Designing a nanobody against Immunity protein 53

The target is Immunity protein 53 from Flavobacteriales: MNKKKLLEKKDWEYYVFEEDNNIELSVPIPNPSPGFDIIYILDESEKEMYLHTGIKALEDRIEDMKINFSNYKMNSWR

The starting nanobody, numbered sequentially along its chain, is: QVQLVESGGGLVQPGGSLRLSCAASGFTISDYGMTWVRQAPGKGPEWIAVIFPGGTTYRTDSTKGRFTISRDNAKNTLYLQMTSLKPEDTALYYCAKRGGADSDGSYRGPGTQVTVSS

This is the structural model for those sequences.
């Protein structure tokens, strides 16, 4: 049972997934080594704006994730 | 140069059906999110539906499931199948290519008019 569907991506910048009616934004943090990914599940307002206007609606969130990555949940092992 | 050209609009009676087409050139339609948007006279734009590169679709609840987005990648063409049309669906319908994170990829066509009137 594969629950995540990739909606769109830009390699090494961001990946957008759909899971159980949630839209999940994943951002790789390219630390020296090995690096890691952080995740954020869009709130309802962000989800609506993303569906309506696209990744542009998430630019500020992505920038915050890159700068303040310690405030976000780490998702994947690297 | 990116171009989007909509067609298939026209005058239709309530309860009728139309299929709108959006012929794309200058890019591969399946590499981007593609949307349909409509704008009635004197109103702001209303998002209708999106299809993502992988084929996943979302649509607005306001049309009550009467409109379906699809595409034919071999023809590089986006579609909107409209059924059970109502006078409130009267609007200019246009397709749009969604941009990437580099901000300059968004583009829309000039639109095709749909008029639903008895």

None of these binders has been made or tested, and all structures and binding effects are computed predictions.

What happens when the binder's CDR1 gains a small hydroxyl side chain through Gly33Ser? The substitution is predicted to stabilize the complex. Glycine has no steady contact, whereas serine grazes target Glu8. Elsewhere, binder Arg98 shifts a hydrogen bond from the backbone of target Tyr50 to that of His52 and settles against target Gly54, so the benefit may be indirect. This design becomes the template, the running best on which the next trial is built.

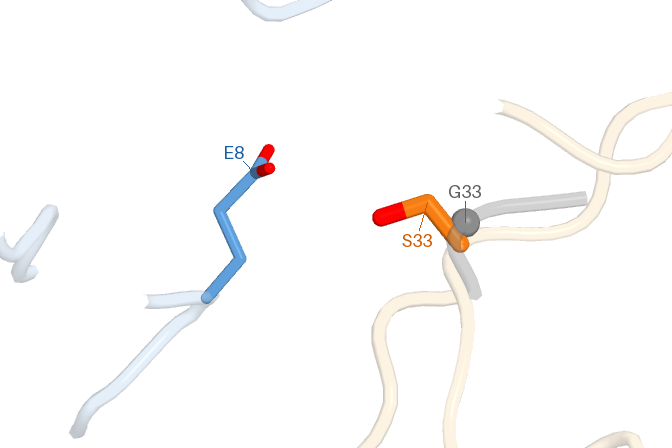
Gly33Ser is shown with target Glu8, with the old side chain gray, the new one orange and target residues blue. Here and below, any dashes link polar atoms that lie close in one sampled model; the discussion ignores those that don't recur across predictions.

What about Thr56Arg in CDR2 together with Ala101Gly in CDR3? A more stable complex is predicted. Thr56 rests only on target Leu7, while the longer arginine also reaches Lys5 and forms a salt bridge with Glu18. Gly101 loses alanine's backbone hydrogen bond to target Tyr14 and most of its packing on Tyr14 and Ile55. The new charge pair plausibly outweighs that loss, though the trial cannot separate the two. Both enter the template.

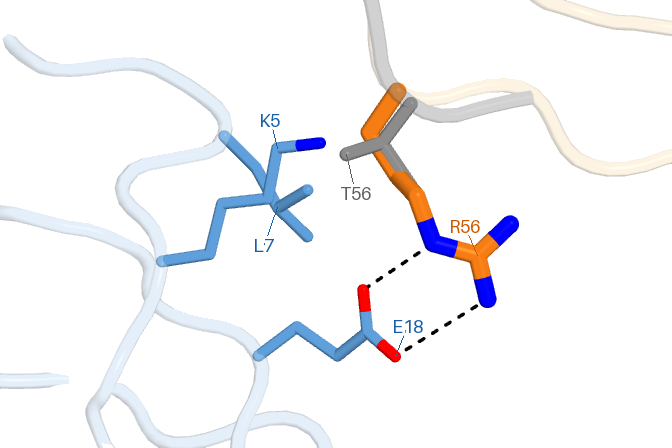
Thr56Arg is shown with target Lys5, Leu7 and Glu18.

How does CDR3 respond to Arg98Trp and Gly101Glu? The pair is predicted to destabilize the complex severely. In the template, Arg98 hydrogen-bonds to the target backbone at Tyr50, Leu51 and His52, and Gly101 skims target Tyr14 and Ile55. The variant cannot be placed reliably, so its contacts are unknown. A rigid indole may fit poorly against this helix, but the added charge could also be responsible. Neither is kept.

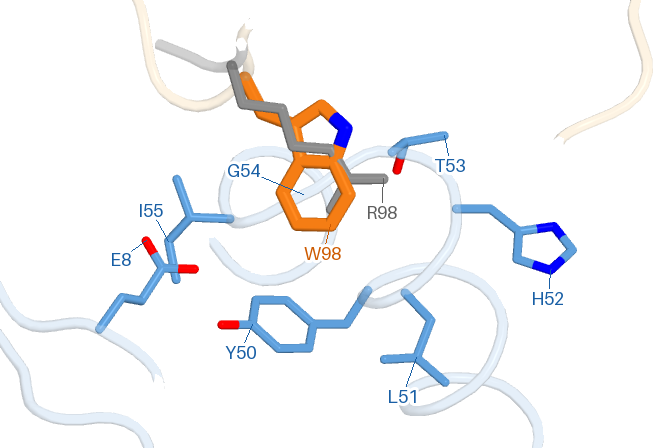
Arg98Trp is shown with target Glu8 and the stretch from Tyr50 to Ile55.

What follows from Gly54Tyr in CDR2 and Asp102Ser in CDR3? Together they are predicted to stabilize the complex. Where glycine has no lasting contact, the tyrosine lies against target Leu6 and Glu8, and neighboring binder Pro53 now meets Glu8 too. Position 102 merely trades a faint touch on target Lys10 for one on Glu59. Broader coverage of the target strand seems the likelier explanation, and both substitutions are carried forward.

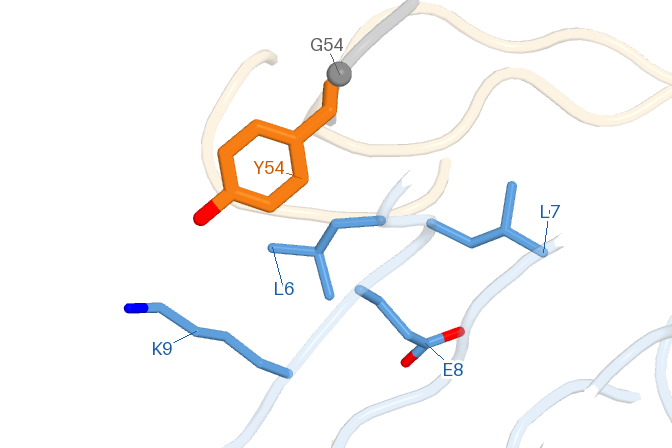
Gly54Tyr is shown with target Leu6, Leu7, Glu8 and Lys9.

And if Phe52Leu in CDR2 accompanies Arg98Tyr in CDR3? The prediction is a far less stable complex. Binder Phe52 normally covers target Leu7, Glu8, Tyr50 and Leu51, bridging strand and helix, while Arg98 bonds to the helix backbone. No dependable binding position emerges for the variant. Either the shrunken bridge or the bulky ring at 98 could be the cause, and the template stands.

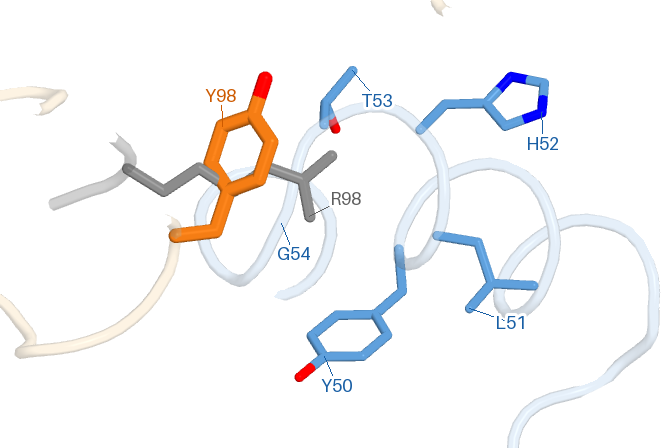
Arg98Tyr is shown with target Tyr50 through Gly54.

What do Arg98His and Gly100Asn do in CDR3? They are predicted to stabilize the complex. Histidine gives up arginine's hydrogen bond to target Leu51 but keeps the one to the His52 backbone, along with the packing on Thr53 and Gly54. Asn100, like glycine, only brushes the target. In CDR2, Tyr54 gains a backbone-to-backbone hydrogen bond with target Leu7, although Phe52 leaves target Glu8 and Arg56 nears the like charge of target Lys5. These mixed changes offer no single explanation. Both substitutions join the template.

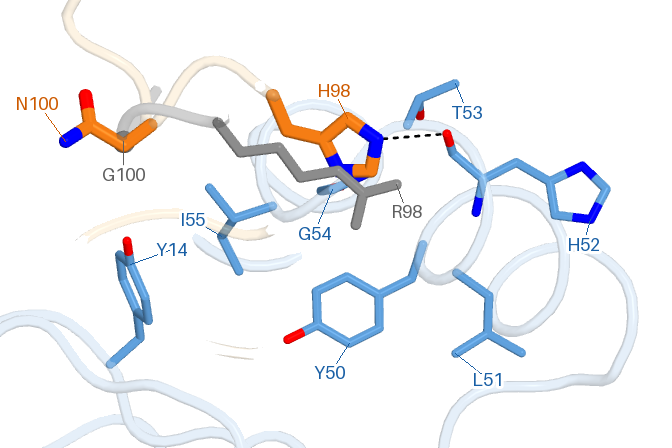
Arg98His and Gly100Asn are shown with target Tyr14 and Tyr50 through Ile55.

What if the reversal Asn100Gly comes with Gly105Asp, also in CDR3? Predicted stability is about the same. Gly100 replaces asparagine's light contacts with a backbone hydrogen bond to target Tyr14, and Asp105 just reaches target Lys56, where glycine makes no steady contact. Binder Tyr54 loses its backbone bond, while Arg56 no longer crowds the charge of target Lys5. Gains and losses may cancel, and the template is retained.

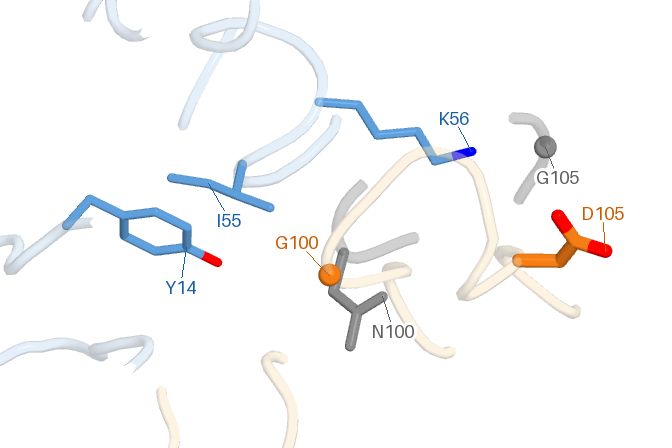
Asn100Gly and Gly105Asp are shown with target Tyr14, Ile55 and Lys56.

How does Tyr54Met fare alone in CDR2? It is predicted to destabilize the complex greatly. Methionine keeps the backbone bond with target Leu7 and lies against Leu6 and Leu7, but loses tyrosine's contacts with Glu8 and Lys9. This suggests that the broad ring's packing along the strand matters, and that the backbone bond alone is not enough. Tyrosine stays.

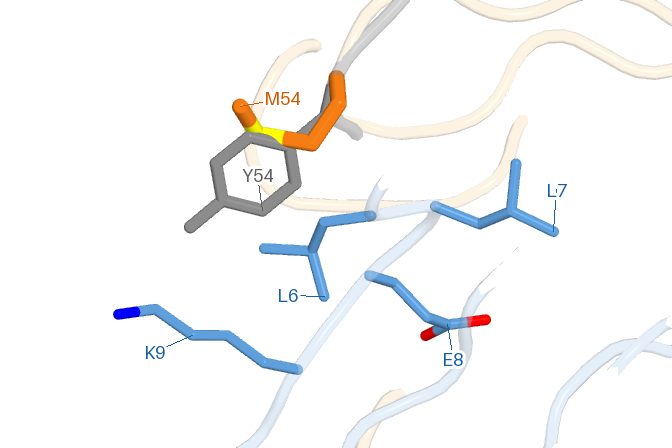
Tyr54Met is shown with target Leu6 through Lys9.

What comes of Arg56His and Tyr58Trp, both in CDR2? A large loss of stability is predicted. His56 still touches target Leu7 and Trp58 still touches Leu51, but target Glu18 loses both its salt bridge to arginine and its hydrogen bond to tyrosine. Binder Tyr54 also loses its backbone bond. Depriving the carboxylate of both partners is a plausible cause, and the pair is dropped.

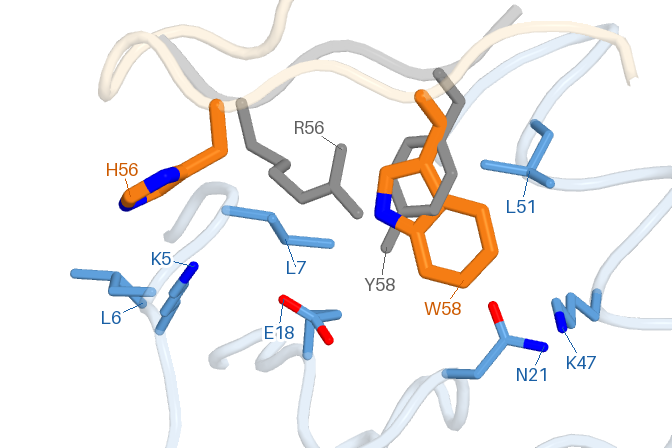
Arg56His and Tyr58Trp are shown with target residues including Lys5, Leu7, Glu18 and Leu51.

Where do Pro53Lys and Tyr54Trp take the same loop? They are predicted to destabilize the complex sharply. In the template, Pro53 rests on target Glu8 and Tyr54 spreads along that strand, but the variant finds no convincing placement. Losing proline may loosen the loop, or tryptophan may be too large. The template is unchanged.

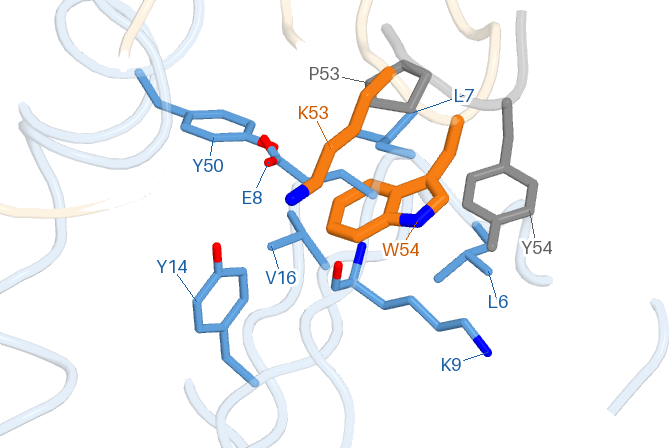
Tyr54Trp and Pro53Lys are laid onto the template's pose, with target Leu6 through Lys9, Tyr14, Val16 and Tyr50.

What results from Arg56Ile in CDR2 with His98Arg in CDR3? The complex is predicted to be about as stable as before. Isoleucine contacts target Lys5 and Leu7 without the Glu18 salt bridge, while Arg98 regains its bond to the target's Leu51 backbone. Binder Phe52 recovers target Glu8, and Tyr54 loses its backbone bond. The salt bridge thus appears dispensable, at least in this combination with Tyr58 present. Neither substitution is adopted.

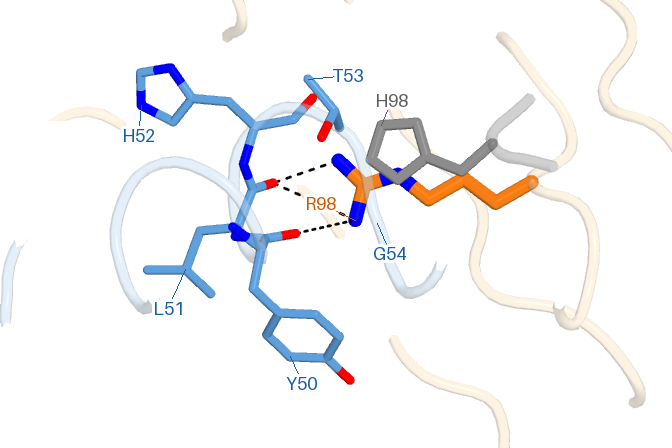
His98Arg is shown with target Tyr50 through Gly54.

How about Ser33Tyr in CDR1 and Ser103Arg in CDR3? Strong destabilization is predicted. Ser33 only grazes target Glu8, Ser103 has no steady partner, and the variant yields no trustworthy arrangement to compare. Tyrosine may lack room so near the target, though arginine's part cannot be excluded. Both serines remain.

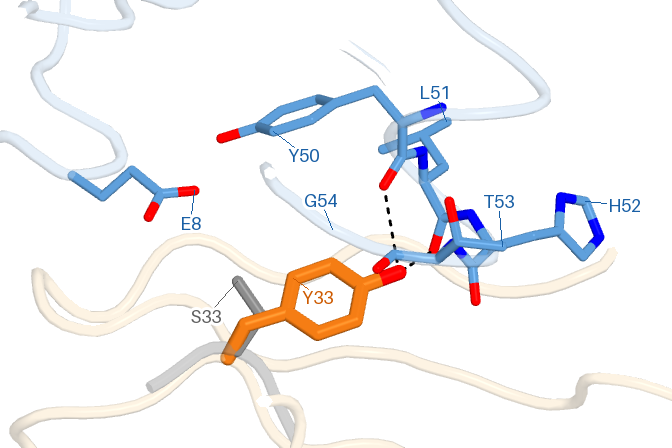
Ser33Tyr is shown with target Glu8 and Tyr50 through Gly54.

What of Ser33Gly in CDR1 combined with His98Asn in CDR3? Predicted stability hardly moves. Gly33 loses the faint touch on target Glu8, and Asn98 keeps only the packing on target Gly54, without histidine's hydrogen bond. Binder Tyr54 loses its backbone bond as well. Perhaps in compensation, binder Phe52 regains Glu8 and the Asn100 backbone bonds to target Lys10. The template carries on.

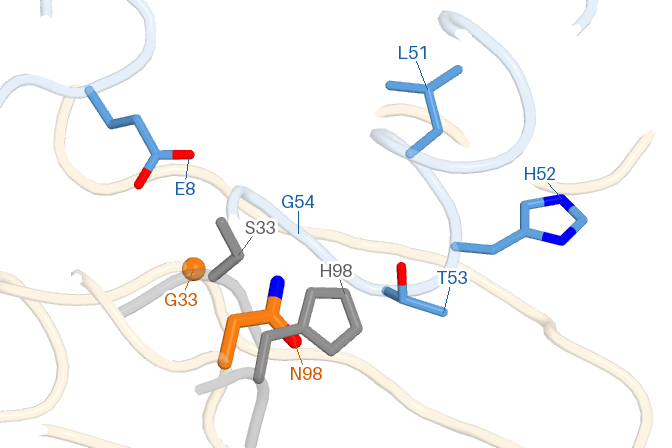
His98Asn and Ser33Gly are shown with target Glu8 and Leu51 through Gly54.

What does Gly99Ile do on its own in CDR3? It is predicted to leave stability essentially unchanged. Glycine skims target Ile55, whereas isoleucine presses against Ile55 and Lys56, and the backbone of binder Gly101 gains hydrogen bonds to target Lys10 and Tyr14. Binder Tyr54 again loses its backbone bond. The added contacts bring no clear advantage, so Gly99 stays.

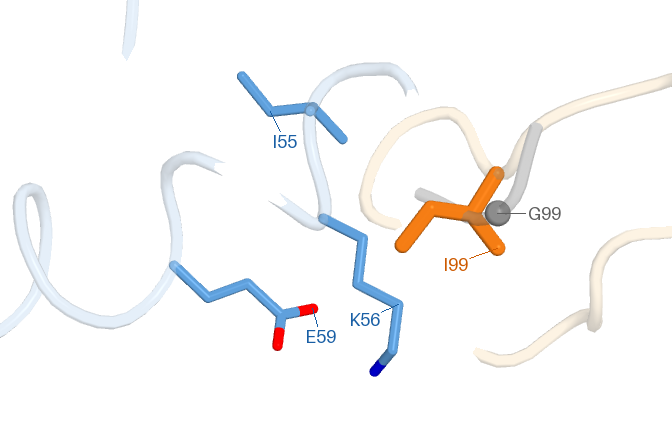
Gly99Ile is shown with target Ile55, Lys56 and Glu59.

What happens with Tyr54Leu in CDR2 and His98Pro in CDR3? The pair is predicted to destabilize the complex heavily. Of tyrosine's contacts, leucine retains only target Leu6. Proline cannot donate a hydrogen bond to target His52 and scarcely reaches Thr53 and Gly54. Contact thins on strand and helix alike, and both substitutions are set aside.

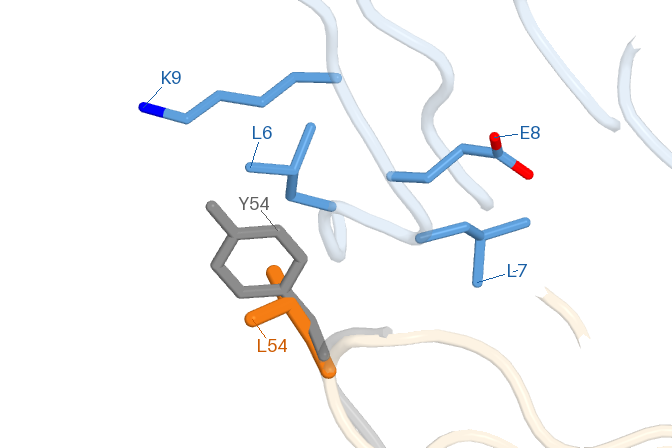
Tyr54Leu is shown with target Leu6 through Lys9.

How does the binder take Val50Trp in CDR2? The predicted complex is much less stable. Valine lightly touches target Leu51, and with tryptophan there is no reliable placement. Binder Trp47, Phe52 and Tyr58 already gather around that leucine, so another large ring probably crowds them. Valine is kept.

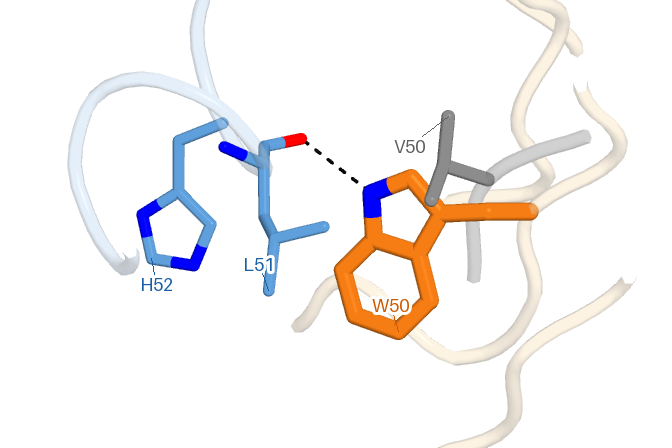
Val50Trp is shown with target Leu51 and His52.

And what if Tyr54Leu is paired with His98Leu? This is predicted to destabilize the complex, though less severely than the proline pairing. Leu54 again holds only target Leu6, while Leu98 loses the hydrogen bond to target His52 but preserves the packing on Thr53 and Gly54. Since the two variants differ only at 98, that packing or a less constrained backbone may explain the milder loss. The template stands.

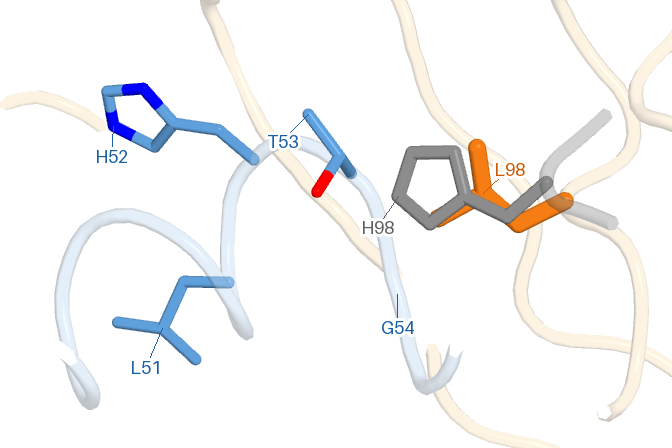
His98Leu is shown with target Leu51 through Gly54.

The best design overall comes from the sixth trial and carries Gly33Ser, Gly54Tyr, Thr56Arg, Arg98His, Gly100Asn, Ala101Gly and Asp102Ser. It is predicted to form a far more stable complex than the starting nanobody, with moderate confidence in the modelled interface.

Its sequence is: QVQLVESGGGLVQPGGSLRLSCAASGFTISDYSMTWVRQAPGKGPEWIAVIFPYGRTYRTDSTKGRFTISRDNAKNTLYLQMTSLKPEDTALYYCAKHGNGSSDGSYRGPGTQVTVSS

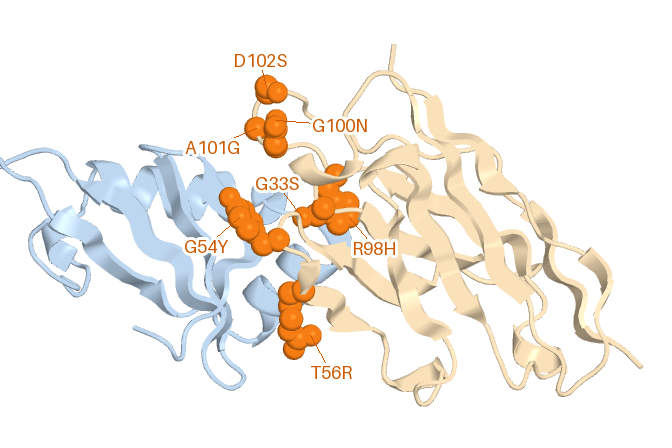
The whole final complex is shown with the target pale blue, the binder pale orange and the side chains that differ from the start as orange spheres.

The predictions favor a binder that covers both the target's Lys5 to Lys9 strand and its helix around Leu51. Framework Trp47 hydrogen-bonds to that leucine's backbone and packs around it with binder Phe52 and Tyr58. Binder Pro53 and Tyr54 cover the strand, where tyrosine clearly outperforms methionine. Target Glu18 appears to want a polar partner, supplied here by Arg56 and Tyr58, although isoleucine at 56 is tolerated alongside Arg98. At binder position 98, the better designs have a polar side chain: histidine or arginine, which bond to the helix backbone, or asparagine in one combination.

The predictions argue against tryptophan at binder position 50 and against giving up Tyr54. Proline at 98 fares worse than leucine. Tryptophan or tyrosine at 98, tyrosine at 33, leucine at 52, lysine at 53 and His56 with Trp58 are also suspect, though each appears only in a paired change. Beyond position 98, extra CDR3 contacts alone bring little predicted gain.